Biochemist: The target is a UPF0506 domain-containing protein from Hymenolepididae, possibly just one domain of it, and the binder is a 66-residue minibinder.

Target sequence: MYALNLVLFACFFALVKSQGVCKNFGEWCDGTVFNRCCGNLQCELTGAFNGVCVFCLNKNHMCLHDSECCSGKCHWYKVCE

Starting design: SLEMAQQMLNIDEEIIETLSRAIQILKENGDSKEAKELIEEFEELRSVTILGYMRNALIVEKRKNQ

How does this design sit?

Structural biologist: Every structure and binding effect here is computed by a predictive model, not measured. The binder uses two helices. On the first, Ala5, Met8 and Leu9 gather around target Phe49, while Ile15, Thr18 and Ala22 meet other target phenylalanines. The second passes target Phe13 and Val33, then reaches a surface that includes Leu45, Ala48, Met62 and Leu64.

Biochemist: The first trial swaps binder leucine 51 to methionine. What happens?

Structural biologist: Leu51 rests against target Leu64. The predicted effect is neutral, so the start remains the running best. Methionine keeps that contact, suggesting either hydrophobic side chain serves.

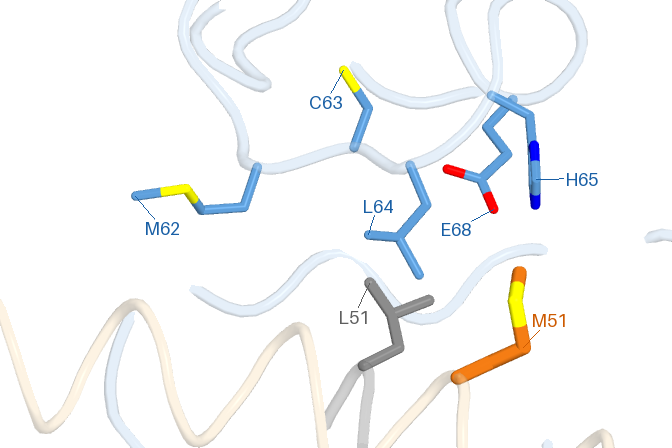
Leucine 51 to methionine, with the old side chain gray, the new one orange and target residues, including Leu64 and His65, blue. Dashes in these pictures mark polar contacts in a single prediction; the description keeps to bonds found in a majority of the models.

Biochemist: What about glycine 52 to alanine?

Structural biologist: Gly52, on the second helix, just grazes target Gly31. The modelled interface deteriorates sharply. No reliable pose emerges, but the helix may pass too close to that target loop to admit even a methyl group.

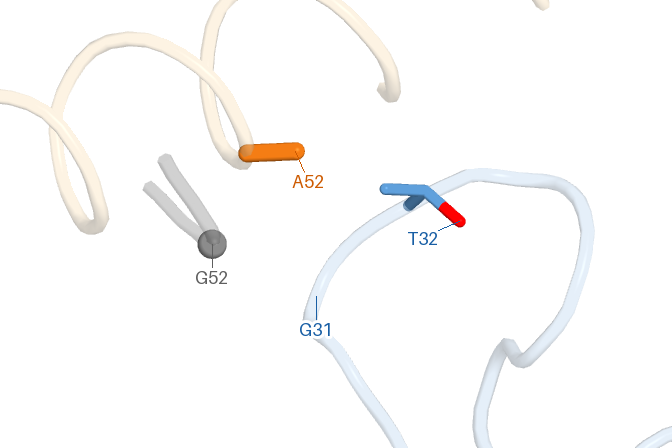
Glycine 52 to alanine, beside target Gly31 and Thr32.

Biochemist: And alanine 22 to tyrosine, on the first helix?

Structural biologist: Ala22 lies against target Phe9. In silico, the variant ties with the running best and is set aside. Tyrosine meets the same phenylalanine, so its ring apparently adds little.

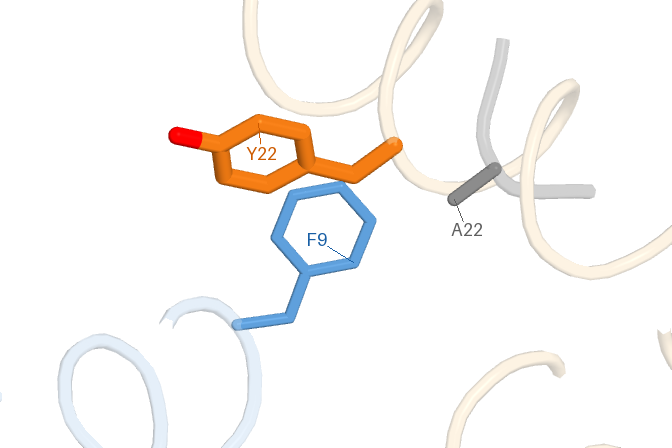
Alanine 22 to tyrosine, with target Phe9.

Biochemist: How does glycine 52 to glutamine fare alongside isoleucine 59 to phenylalanine?

Structural biologist: Gly52 sits by target Gly31, and Ile59, further along the helix, covers target Leu45, Gly47 and Ala48. The pair underperforms in silico, and its placement is uncertain. Crowding at position 52 would fit the alanine result, though neither swap is isolated here.

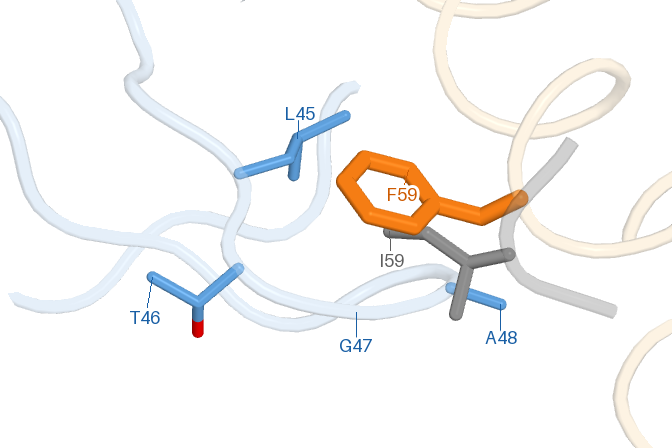
Isoleucine 59 to phenylalanine, near target Leu45, Gly47 and Ala48.

Biochemist: Next comes glutamate 41 to leucine with isoleucine 59 to tyrosine.

Structural biologist: Glu41, on the second helix, has no consistent partner, while Ile59 covers that same target patch. The modelled interface holds level, and neither swap is kept. Leu41 brushes target Lys17. Tyr59 retains the old contacts, adds target Thr46 and hydrogen-bonds to the backbone of Leu45. There seems to be room for a ring, without evident benefit.

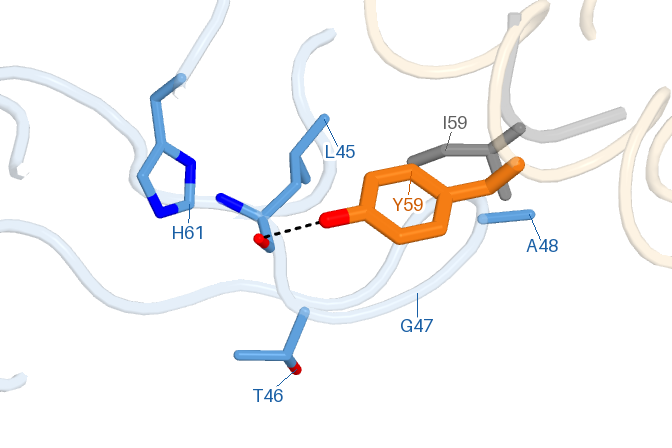
Isoleucine 59 to tyrosine, with target Leu45 through Ala48 and His61.

Biochemist: What of methionine 8 to tryptophan plus asparagine 56 to tryptophan?

Structural biologist: Both original residues touch target Phe49, and Asn56, on the second helix, also hydrogen-bonds to the backbone of target Asp30 and Phe49. The predicted effect is strongly negative. There is no dependable pose to inspect. Tryptophan probably cannot reproduce the small amide's bonds, but either swap could contribute.

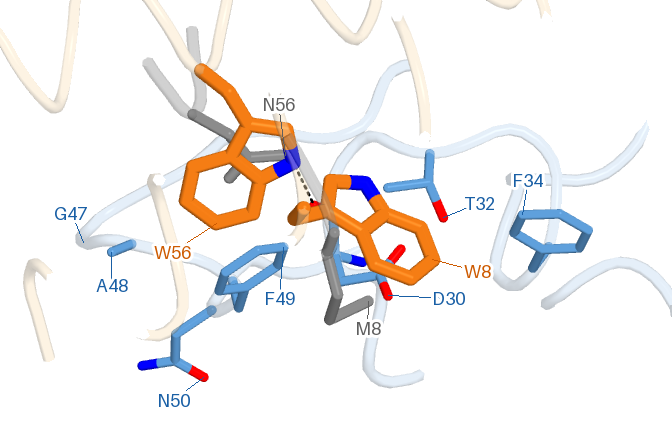
Asparagine 56 to tryptophan and methionine 8 to tryptophan, around target Asp30, Phe34 and Phe49.

Biochemist: Suppose asparagine 56 to tryptophan comes with leucine 9 to arginine instead?

Structural biologist: Leu9, like Asn56, leans on target Phe49. This variant underperforms badly in silico and cannot be placed with confidence. The shared tryptophan is a suspect, although putting a charge into a hydrophobic cluster could also hurt.

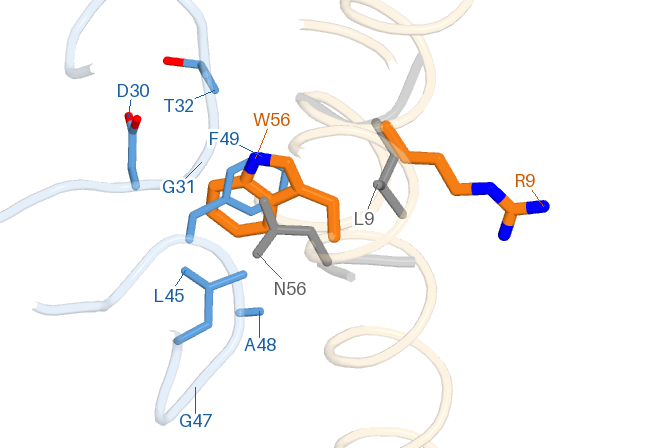
Asparagine 56 to tryptophan and leucine 9 to arginine, laid onto the earlier design's pose near target Asp30 and Phe49.

Biochemist: What does valine 60 to lysine do?

Structural biologist: Val60, late in the second helix, makes only glancing contact with target Ala48. The modelled interface deteriorates, leaving the pose unsettled. So slight a contact does not explain the loss.

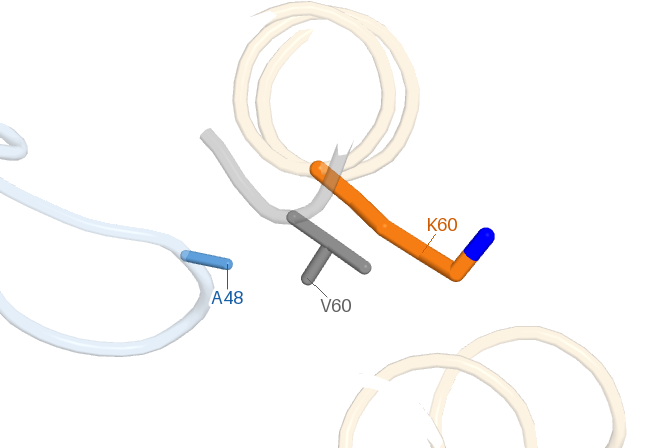
Valine 60 to lysine, beside target Ala48.

Biochemist: And glycine 52 to alanine together with arginine 63 to glutamate?

Structural biologist: Gly52 skims target Gly31, and Arg63, near the binder's end, skims target Ala48. The predicted effect is negative, again without a trustworthy pose. Alanine 52 is the likely cause, since it does harm alone.

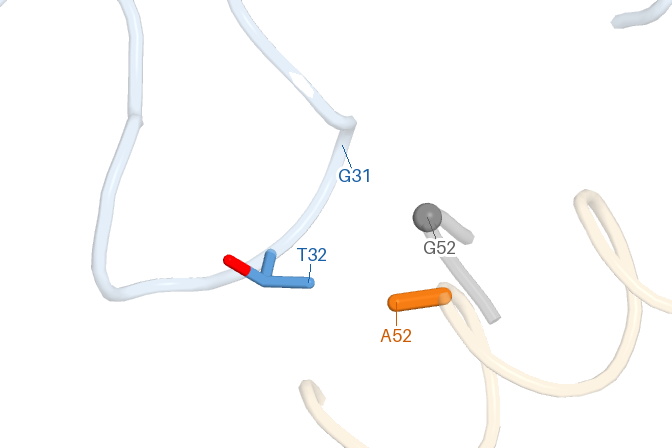
Glycine 52 to alanine, with target Gly31 and Thr32.

Biochemist: How about asparagine 56 to leucine by itself?

Structural biologist: Asn56 bridges two target loops through the backbone of Asp30 and Phe49. With leucine, the modelled interface deteriorates severely, and no clear arrangement emerges. Leucine is similar in size but its side chain cannot hydrogen-bond, which suggests the position needs the polar amide. That fits the tryptophan variants too.

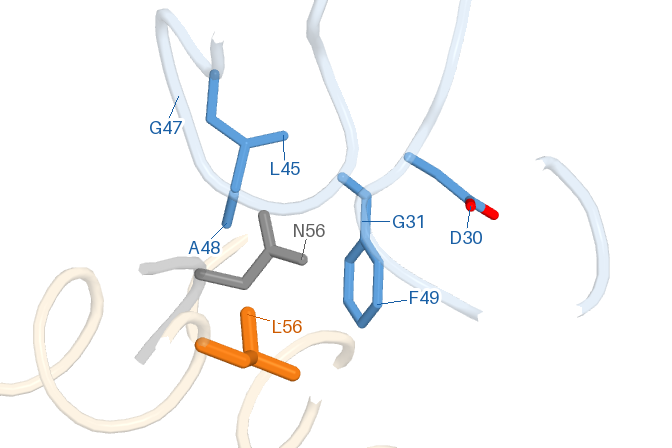
Asparagine 56 to leucine, among target Asp30, Gly31 and Phe49.

Biochemist: Still from the starting design, we have aspartate 12 to leucine with leucine 51 to glutamate.

Structural biologist: Asp12, on the first helix, hardly reaches target Thr32 and Phe49, and Leu51 touches target Leu64. The pair outperforms the start in silico and becomes the running best. Leu12 now nestles against Thr32 and Phe49, plausibly suiting the aromatic ring better than a carboxylate does. Glu51 keeps the Leu64 contact and hydrogen-bonds to target His65. Either swap, or both, could account for the gain.

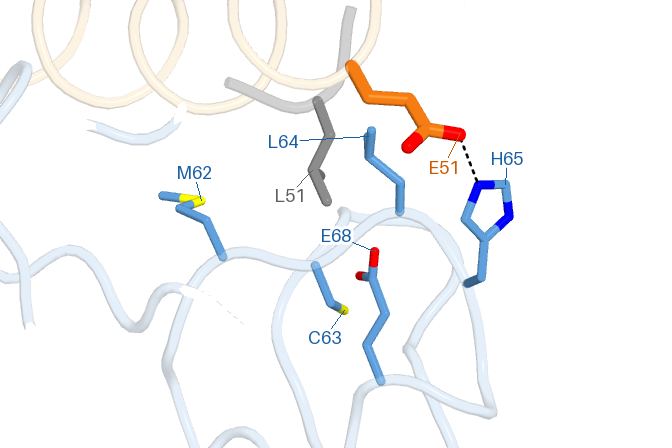
Leucine 51 to glutamate, near target Leu64, His65 and Glu68.

Biochemist: On that background, what does arginine 63 to glutamate do alone?

Structural biologist: In this design Arg63 has no lasting contact with the target. The predicted effect is positive, and the swap is carried forward. Glu63 hydrogen-bonds to the backbone of target Ala48, perhaps securing the helix end. Elsewhere, binder Ile59 gains target Met62, while binder Leu12 loses target Thr32.

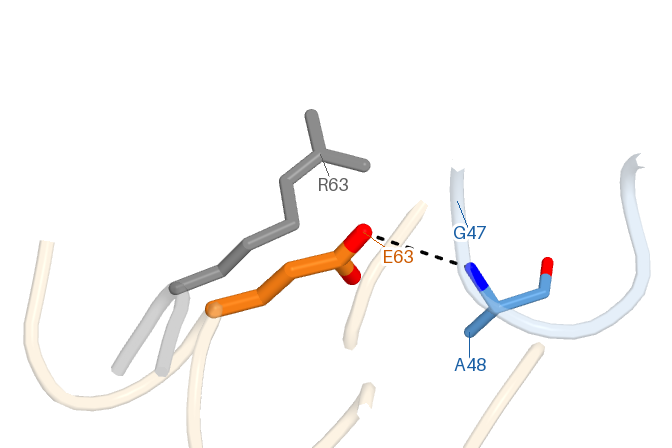
Arginine 63 to glutamate, beside target Gly47 and Ala48.

Biochemist: Then glutamate 63 to leucine?

Structural biologist: Glu63 holds that backbone bond to target Ala48. Leucine underperforms in silico, so glutamate stays. Leu63 finds no stable partner. A hydrogen-bond acceptor may be what helps here, something neither the leucine nor the arginine side chain offers.

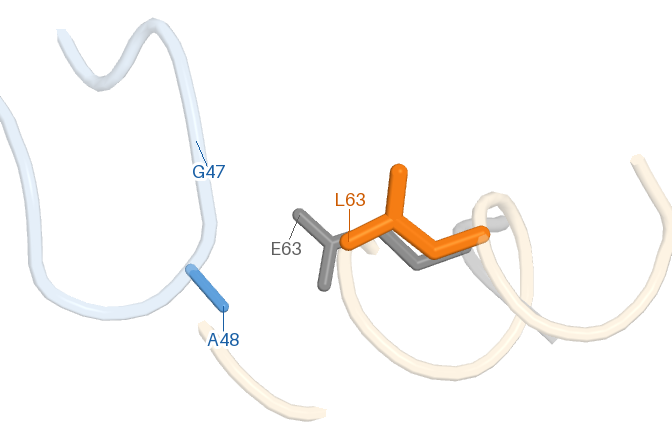
Glutamate 63 to leucine, beside target Gly47 and Ala48.

Biochemist: What about arginine 21 to isoleucine?

Structural biologist: Arg21, on the first helix, does not consistently engage the target in the running best. The modelled interface is essentially unchanged, and arginine remains. Isoleucine finds no partner either, which probably explains the indifference.

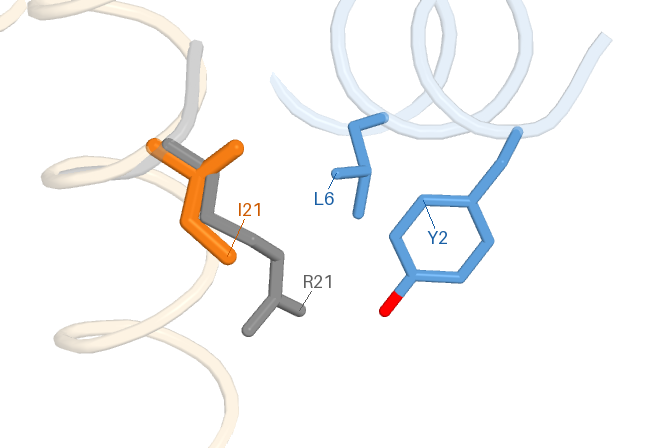
Arginine 21 to isoleucine, with target Tyr2 and Leu6.

Biochemist: And leucine 58 to valine?

Structural biologist: Leu58, on the second helix, touches target Met62 and Lys78. The variant draws level in silico and is not adopted. The shorter valine keeps only Met62. Binder Arg55 picks up Met62 as Ile59 loses it, and binder Met54 leaves target Leu64. This patch seems to tolerate some rearrangement.

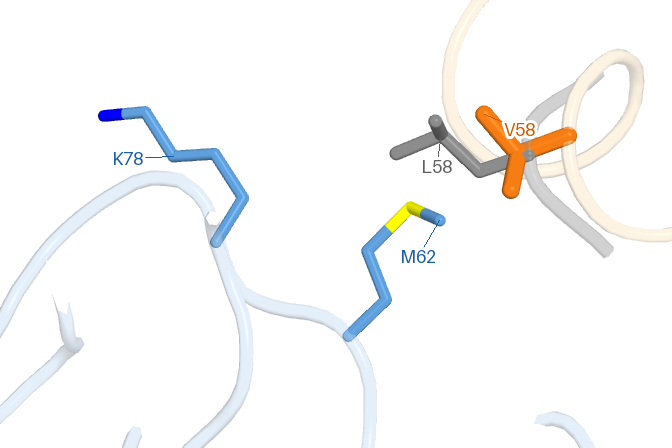
Leucine 58 to valine, with target Met62 and Lys78.

Biochemist: What follows from arginine 55 to alanine with isoleucine 59 to valine?

Structural biologist: Arg55 lies against target Leu64 and forms a salt bridge with Glu68, while Ile59 covers target Leu45, Gly47, Ala48 and Met62. The predicted effect is negligible, so the running best stands. Both smaller residues preserve the packing, but the salt bridge disappears. It may be worth little, as is common for charge pairs exposed to water.

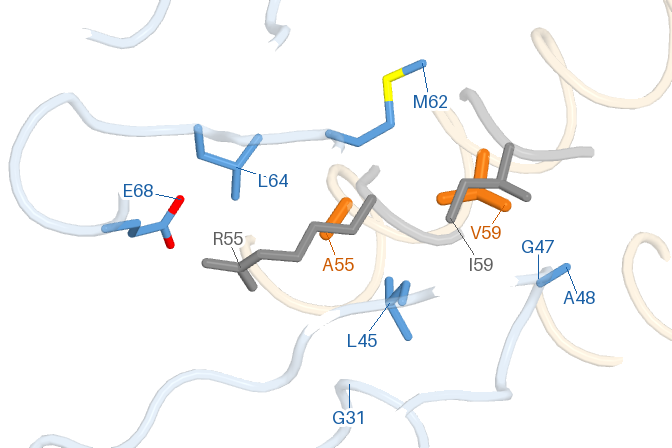
Isoleucine 59 to valine and arginine 55 to alanine, near target Leu45, Met62, Leu64 and Glu68.

Biochemist: How does valine 48 to glutamate fare?

Structural biologist: Val48, on the second helix, sits against target Val33. The modelled interface improves greatly, and the swap is kept. Glu48 still touches Val33 and adds a salt bridge with target Lys17. Binder Thr18 also moves from target Phe9 to Phe13, while binder Ala22 and Glu41 gain target Val7 and Ala14, respectively. The new charge pair may help settle the target's N-terminal helix against the binder.

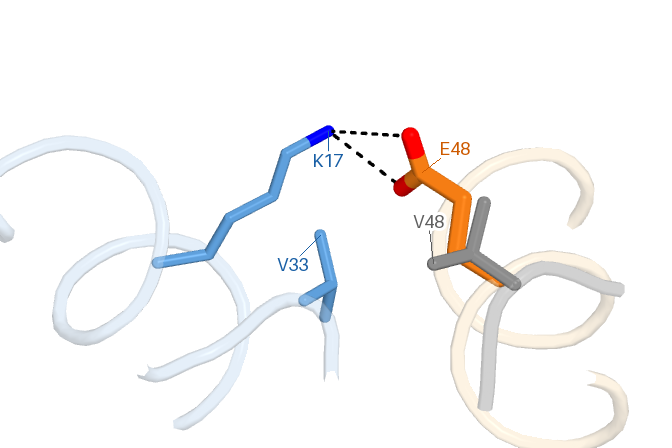
Valine 48 to glutamate, with target Lys17 and Val33.

Biochemist: Which design comes out best overall?

Structural biologist: That one, which far outperforms the start in silico. It carries aspartate 12 to leucine, valine 48 to glutamate, leucine 51 to glutamate and arginine 63 to glutamate.

Final design: SLEMAQQMLNILEEIIETLSRAIQILKENGDSKEAKELIEEFEELRSETIEGYMRNALIVEKEKNQ

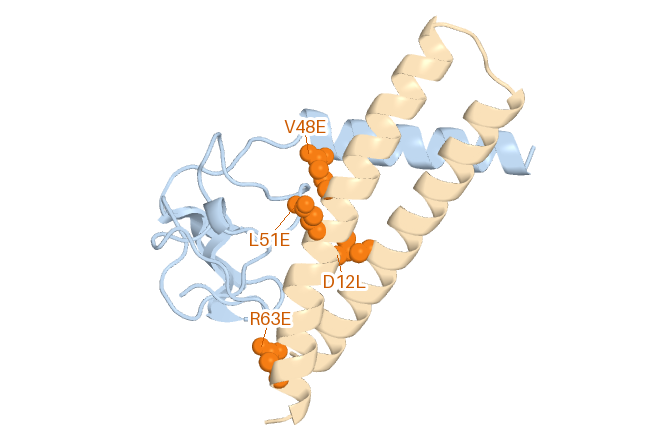
The whole final complex, with the target pale blue, the binder pale orange and side chains that differ from the start as orange spheres.

Biochemist: So what does this target want from a binder?

Structural biologist: The predictions favor hydrophobic packing with well-placed polar groups. Binder Ala5, Met8, Leu9 and Leu12 surround target Phe49. Binder Ile15, Leu19, Ala22, Ile25, Phe42 and Leu45 line the target's N-terminal helix, where Arg21 now reaches target Tyr2 and Leu6. Binder positions 58 and 59 cover target Met62 and its surroundings, with some latitude in size.

Among polar residues, they favor asparagine at 56 for the target's loop backbone and glutamate at 48 facing target Lys17. Glutamate at 51, facing target His65, is supported only together with Leu12. Glutamate at 63 is favored too, although its backbone bond is not among the final design's contacts.

They argue against enlarging Gly52, replacing Asn56 with a hydrophobic residue, or putting lysine at 60 or leucine at 63. The preferred swaps keep the existing packing while giving a nearby target group a suitable partner.